Designing a minibinder against the bacterial UPF0102 protein CL565_03180

The site on the bacterial UPF0102 protein CL565_03180 posed a problem of mixed chemistry. Along one helix, aromatic and aliphatic side chains lay among lysines and arginines, so a partner had to cover greasy surface without stranding charges away from water.

The target sequence: MRKSSYRTGLLAEAFAKWFLRAKGYRILAQRYKVRGGEIDIVASRGKVLAFVEVKARASKELAAYAITEKGKKRMTTAVKTWLMKHPEEARKVIRYDAMLIKLPFFIKHLDNAWMD

The starting binder, 63 residues long: SEEERLAEIAMLKSYIKESEGEIAALEQEVKDSGGDPVLKNIVKVVKKAKAMLEKRLAATEAQ

The two are predicted to dock like this:
């Protein structure tokens, strides 16, 4: 049984939550799942509503910016459902972010990592 | 604005309080597990975040 993959996921989730809070974000949801889609973190700061993909064990290289077309579709499905259920948040500026995490010493938060 | 500053202060205080509770609970879990290294690392992350929040709170209050 490989415990390191499970434990890396726990660390990445804690890191992402507290990193965003330290930057002034309010965490609105974590691991939001719907049929056919998911969002790792929904967070807001001021007028911005960010839908965040967390990539644990991410490469530091430029290709780590890429999210797959399948991943984009899954996030879009979940975002649509989120916005339908939270209409007051829909008037914020919507941003799609990524957090690239490679413990113990690498984290990078990419604002506007892709456009919808 | 002063309204935005006061709201940020309240949010920072709330996060600091939450971090203290989470640190205490996680430290108890570390003890109960005999020193689980994953839990120890999570404690370090939350403690670092708390320190950053405290610095931000102090700076915001001084404005």
């Amino acid at each position: 049984m490989r415990k390191s993959s499970y434990r890396t996921g726990l660390l990445a989730e804690a890191f992402a939550k507290w990193f965003l809070r330290a930057k002034g974000y309010r965490i609105l949801a974590q691991r939001y799942k719907v049929r056919g889609g998911e969002i790792d973190i929904v967070a807001s700061r001021g007028k911005v509503l960010a839908f965040v993909e967390v990539k644990a064990r991410a490469s530091k290289e430029l290709a780590a910016y890429a999210i797959t077309e399948k991943g984009k579709k899954r996030m879009t499905t979940a975002v649509k459902t989120w916005l339908m259920k939270h209409p007051e948040e829909a008037r914020k500026v919507i941003r799609y972010d990524a957090m690239l995490i490679k413990l113990p010493f690498f984290i990078k938060h990419l604002d506007n990592a892709w456009m919808d | 604005s002063e309204e935005e500053r006061l709201a940020e202060i309240a949010m920072l205080k709330s996060y600091i309080k939450e971090s203290e509770g989470e640190i205490a609970a996680l430290e108890q879990e570390v003890k109960d597990s005999g020193g689980d290294p994953v839990l120890k690392n999570i404690v370090k992350v939350v403690k670092k975040a708390k320190a950053m929040l405290e610095k931000r709170l102090a700076a915001t209050e001084a404005q």

The binder met the site with two helices. Nothing was measured in a lab: every structure and every outcome came from computational prediction. Each design was made from the best so far, called the reference, and compared with it.

1. The predicted effect of E18N on binding was strongly negative. Glu18, on the binder's first helix, had lain against target Trp18 and formed a salt bridge with target Arg21. With the shorter, neutral asparagine, the binder could not be placed reliably, suggesting that charge or reach mattered here.

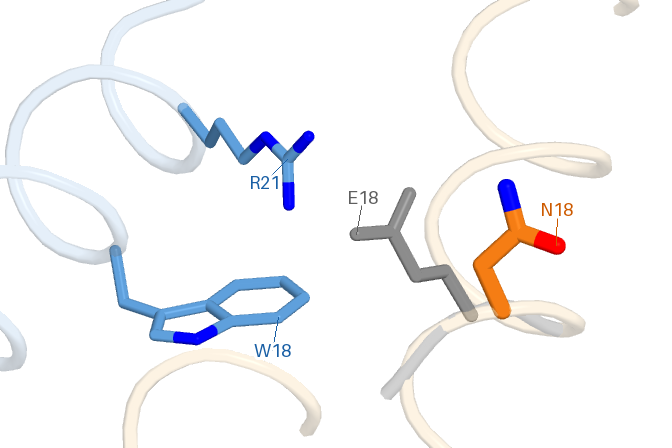
E18N is overlaid on the earlier pose beside target Trp18 and Arg21, with the old side chain gray, the new one orange and target residues blue. The close-ups each come from a single predicted structure, whose polar contacts are dashed; the description keeps to bonds found in a majority of the models.

2. The A49T/R56M design, built from the reference, was predicted to be a far weaker binder. On the second helix, Ala49 had rested on target Trp18, while Arg56 grazed target Ala22, Lys23 and Gly24. No dependable pose emerged. Threonine may have crowded the tryptophan, but neither change was isolated.

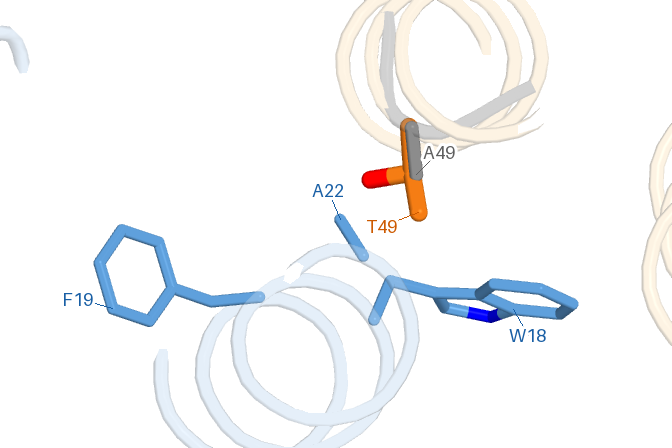
A49T is overlaid on the earlier pose near target Trp18, Phe19 and Ala22.

3. The prediction classed N41A/I42Y as affinity-enhancing. Both second-helix positions had touched target Leu11. Now Ala41 met target Pro104, and Tyr42 spread across target Leu11, Ala14, Phe15 and Trp18. That wider nonpolar coverage plausibly outweighed losing binder Asp36's salt bridge to target Arg7 and binder Leu53's packing against target Trp18. Both changes entered the new reference, sharing the credit.

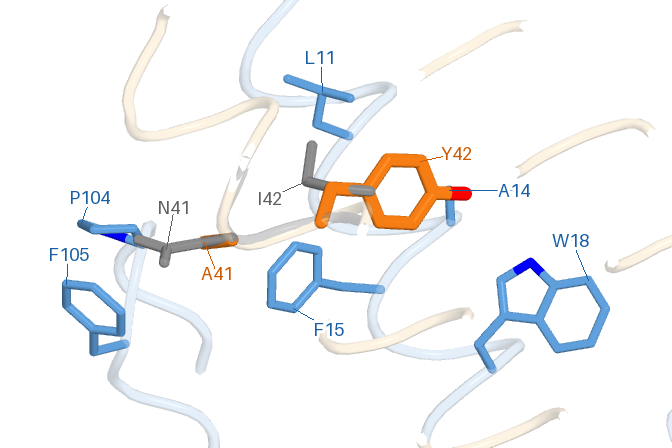
N41A/I42Y is shown near target Leu11, Ala14, Phe15, Trp18 and Pro104, with the old binder overlaid on the new pose.

4. Grafting E22P/E29N onto the reference greatly loosened its predicted grip, leaving its placement uncertain. On the first helix, Glu22 had only brushed target Lys17 and Trp18, and Glu29 had no steady partner. Proline lacks the amide hydrogen a helix needs, so backbone disruption was a plausible cause.

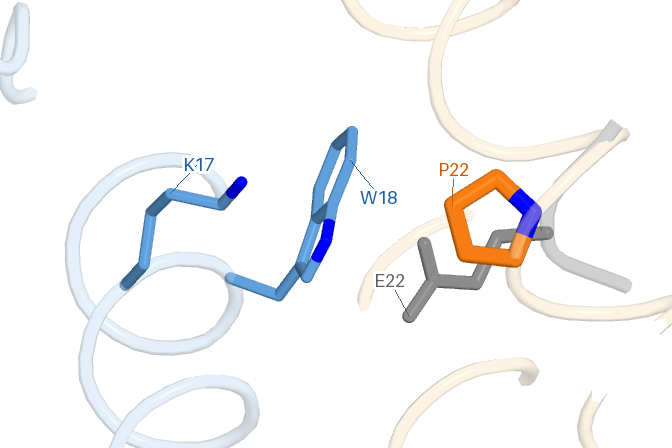
E22P is shown beside target Lys17 and Trp18.

5. With L53W, the design likely ranked far below the reference in predicted binding. Leu53, on the second helix, had skimmed target Trp18 and Arg21. No credible complex resulted, perhaps because the bulky indole did not fit.

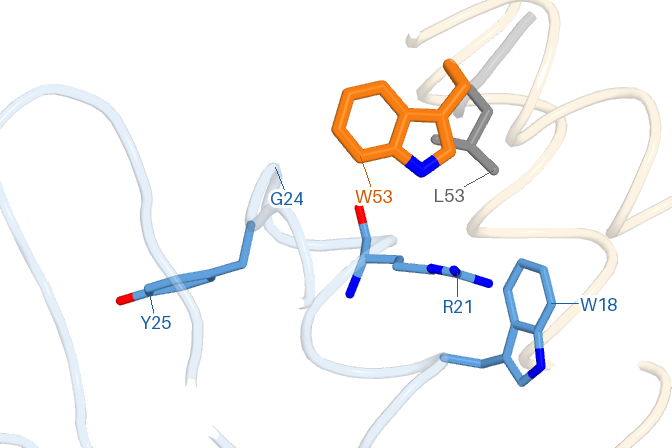
L53W is shown near target Trp18, Arg21, Gly24 and Tyr25.

6. The computed effect of Y15Q on binding was negative. Glutamine kept this first-helix position against target Arg21 but lost tyrosine's hydrogen bond to the backbone of target Ile27. The binder shifted: among other exchanges, its Glu8 gained a salt bridge to target Arg26 and its Met52 left target Ala22. Tyrosine had probably helped hold the alignment.

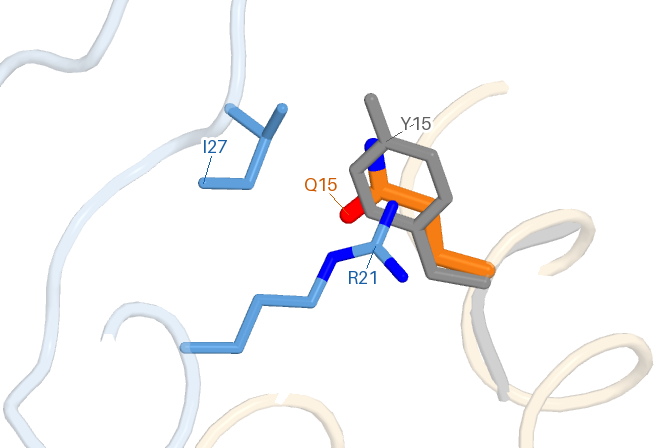
Y15Q is shown with target Arg21 and Ile27, the old binder overlaid on the new pose.

7. Built from the reference, E22Q/Y42D was modelled as a much weaker binder, with no trustworthy pose. Binder Glu22 had made little contact, whereas Tyr42 had covered the target's nonpolar patch around Phe15. Burying aspartate's charge there seemed the likelier problem.

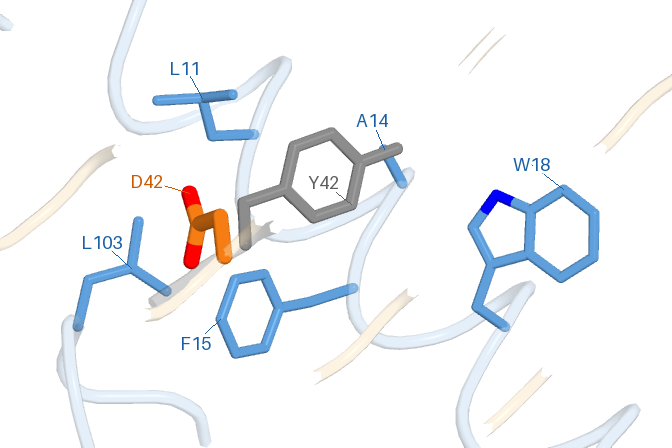
Y42D is overlaid on the earlier pose near target Leu11, Ala14, Phe15, Trp18 and Leu103.

8. E29L/R56E was classed, by prediction, as strongly affinity-reducing. Binder Glu29 had lacked a regular partner, while Arg56 had lain against target Gly24. The design found no convincing placement. Reversing the charge at position 56 was one suspect, though the contacts offered no clear reason.

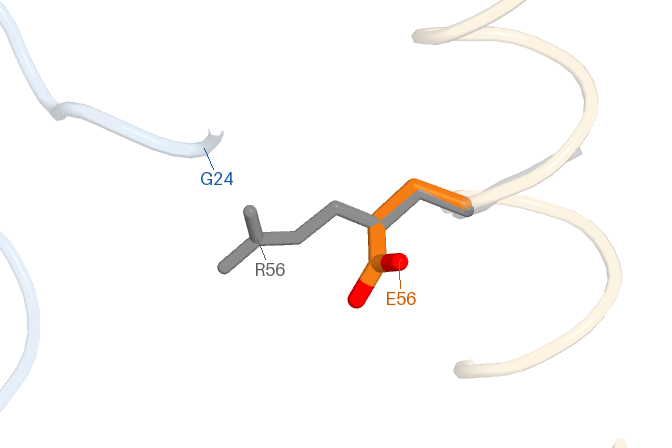
R56E is overlaid on the earlier pose beside target Gly24.

9. Grafting V46L/R56K onto the reference loosened its modelled grip. On the second helix, Leu46 touched target Trp18 as valine had, while Lys56 left target Gly24 and only grazed target Ala22. Binder Leu53 gained contact with that tryptophan, but Tyr42 lost it, and binder Met11 left target Arg26. Leucine's different branching may have disturbed neighbouring packing.

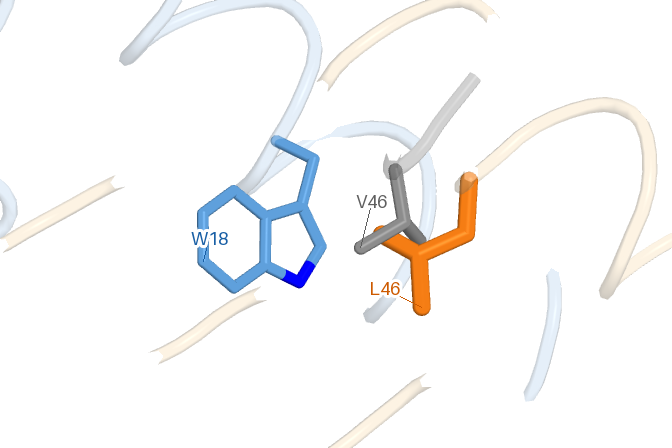
V46L is shown against target Trp18.

10. With E29G/L53R, expected binding fell far below the reference, and the pose became uncertain. Binder Glu29 had made no lasting contact and Leu53 only marginal ones. Glycine could have destabilized the first helix, or arginine could have been repelled by target Arg21.

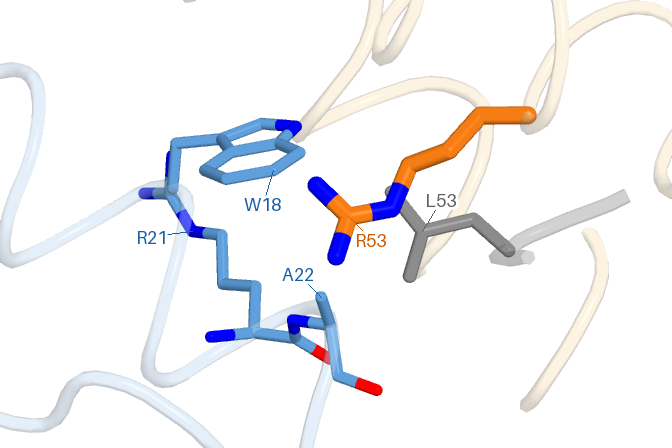
L53R is shown near target Trp18, Arg21 and Ala22.

11. The predicted effect of L39M on binding was neutral. On the second helix, methionine reached target Leu11, where leucine had made no consistent contact. This flexible touch apparently added little, and the change was not kept.

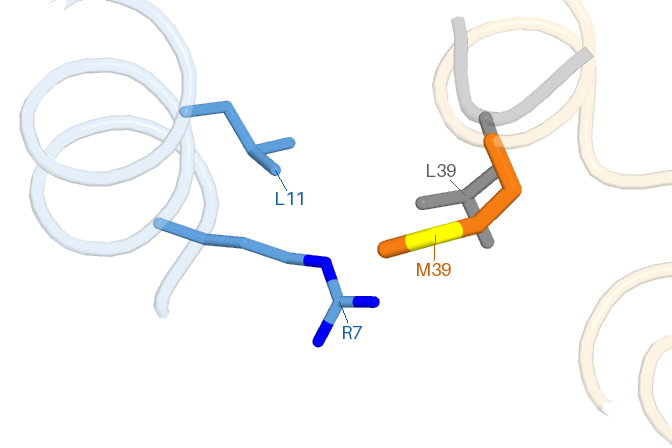
L39M is shown near target Arg7 and Leu11.

12. Built from the reference, V46T was predicted to bind neither more strongly nor more weakly. Threonine, shaped much like valine, stayed against target Trp18. The pose shifted, with binder Tyr42 trading target Ala14 and Trp18 for Ala12 and Leu103, which binder Val45 also reached. Gains and losses seemingly balanced, and the reference stood.

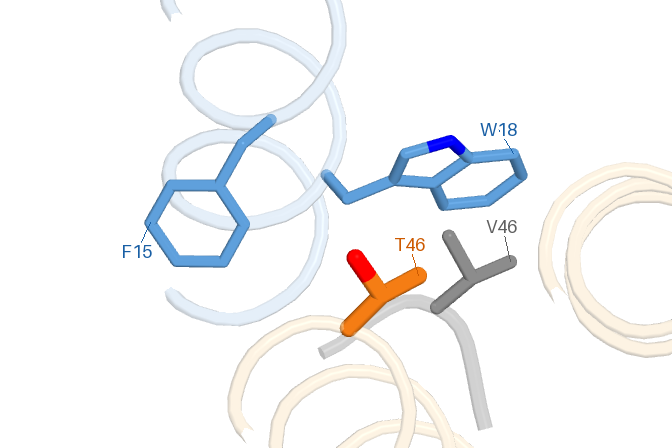
V46T is shown beside target Phe15 and Trp18.

13. The prediction classed L39T/R56E as strongly affinity-reducing, with no reliable complex. Binder Leu39 had lacked steady contact, and Arg56 had touched target Gly24. A second failure involving Glu56 strengthened the suspicion against that charge reversal, although it was never tested alone.

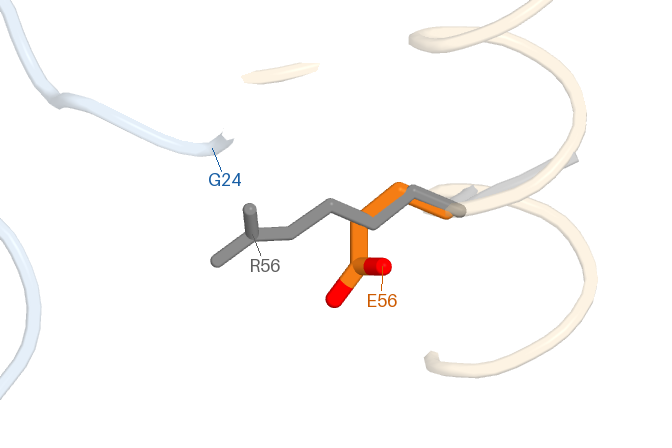
R56E is shown near target Gly24, superimposed on the earlier pose.

14. Grafting R56K alone onto the reference left its computed grip essentially unchanged, and it was not kept. Lysine lost the contact with target Gly24, so positive charge may have mattered more than that packing. This also pointed toward V46L as the liability in design 9.

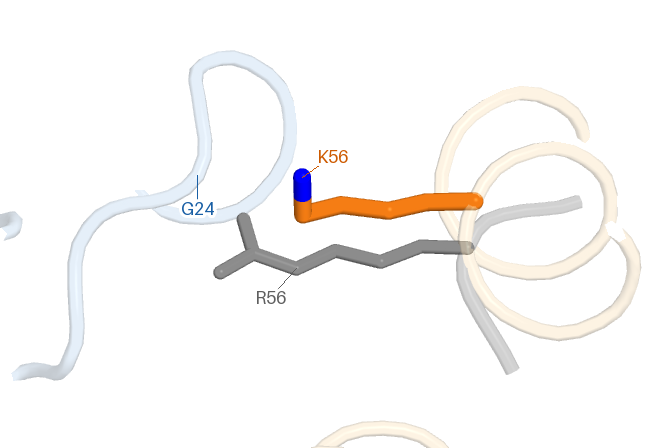
R56K is shown beside target Gly24.

15. With E18W/E22Y, the design ranked far below the reference in predicted binding. Binder Glu18 had paired with target Lys17 and Arg21 while touching Trp18, with binder Glu22 loosely alongside. The aromatic replacements gave no settled pose, plausibly because they added bulk and removed the charges complementing this basic patch.

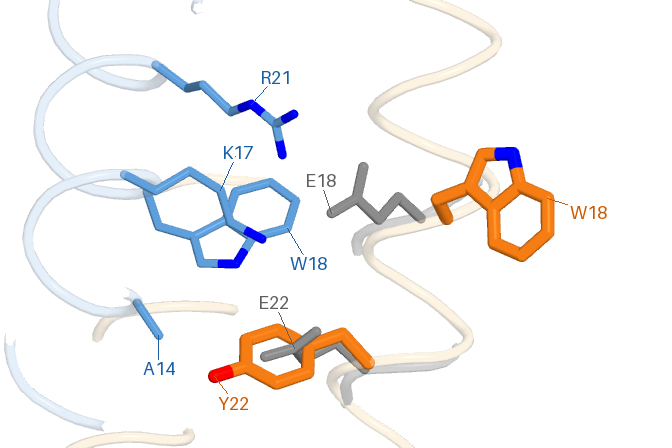
E18W/E22Y is overlaid on the earlier pose near target Ala14, Lys17, Trp18 and Arg21.

16. The modelled effect of E22R/L53A on binding was strongly negative, leaving the placement unresolved. Both original binder residues had only skirted target Trp18 and its neighbours. Arginine may have repelled target Lys17, while alanine may have removed packing that supported the binder's helices.

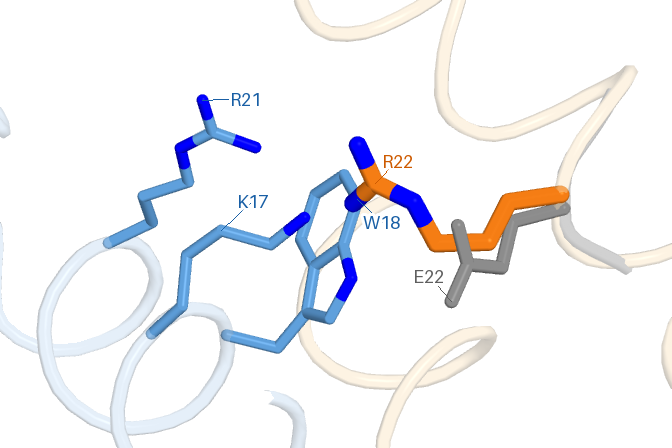
E22R is overlaid on the earlier pose near target Lys17, Trp18 and Arg21.

17. Built from the reference, E22Q/E29T was expected to bind about equally well, and was not kept. Binder Gln22 packed against and hydrogen-bonded to target Trp18, which glutamate had only brushed. Position 29 remained unengaged, and binder Asp36 regained its salt bridge to target Arg7. Tolerance of glutamine here further implicated Y42D in design 7.

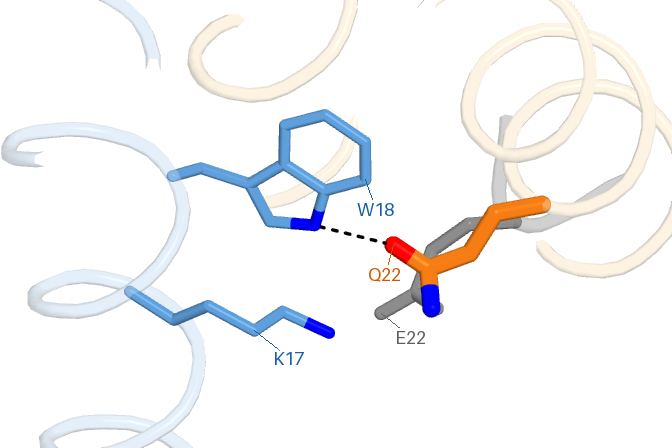
E22Q is shown with target Lys17 and Trp18.

18. V45F was classed, by prediction, as affinity-enhancing. On the second helix, valine had reached only target Phe15, whereas phenylalanine met target Phe15, Trp18, Phe19 and Ile107. The ring probably filled an aromatic hollow that valine was too short to occupy. This design became the reference.

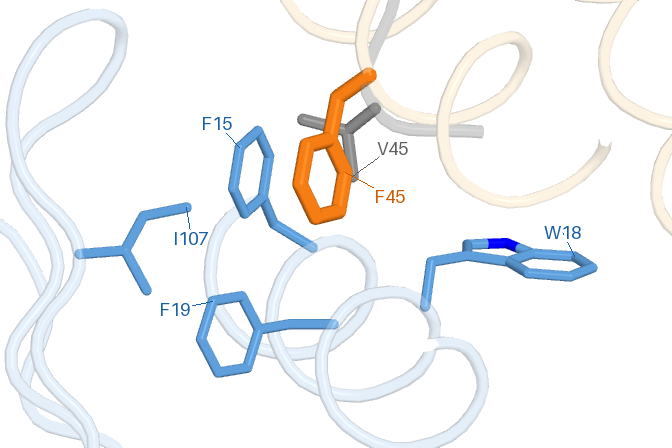
V45F is shown among target Phe15, Trp18, Phe19 and Ile107.

19. Grafting Y42L/V46I onto the reference improved its predicted grip, and both changes were kept. Binder Leu42 retained tyrosine's contacts with target Ala14 and Phe15 but released Trp18, which binder Ile46 touched as valine had. With Phe45 now against that tryptophan, redistributing the binder's bulk may have improved the fit, though neither change was isolated.

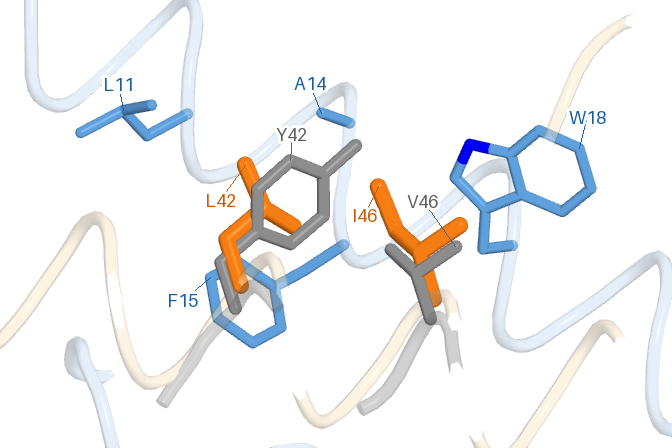
Y42L/V46I is shown near target Leu11, Ala14, Phe15 and Trp18.

That last design was the best overall. It carried N41A/I42L/V45F/V46I relative to the start and was predicted to bind far better, with a confidently modelled interface.

The final sequence: SEEERLAEIAMLKSYIKESEGEIAALEQEVKDSGGDPVLKALVKFIKKAKAMLEKRLAATEAQ

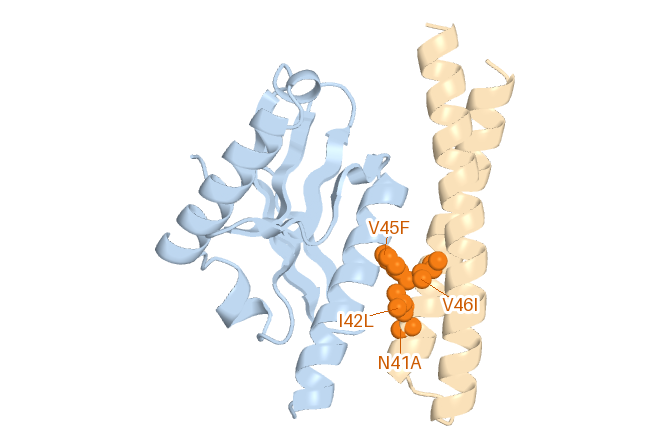
The final complex is shown with the target pale blue, the binder pale orange and side chains that differ from the start as orange spheres.

The predictions favored a nonpolar second helix fitted around target Phe15 and Trp18: an aromatic ring at binder position 45, leucine at 42 together with isoleucine at 46, and small alanines at 41 and 49. On the first helix, they favored Tyr15 for its hydrogen bond to the target backbone and Glu18 for pairing with target Lys17 and Arg21. Binder Glu22 and Glu29 ended in salt bridges with target Lys17 and Arg7, respectively, although neutral polar replacements had been tolerated earlier.

The predictions disfavored shorter amides in place of binder Tyr15 or Glu18, and tryptophan at 53. Less certainly, because these changes came in pairs, they argued against an acid at binder position 42 or 56, leucine at 46, and proline or arginine at 22.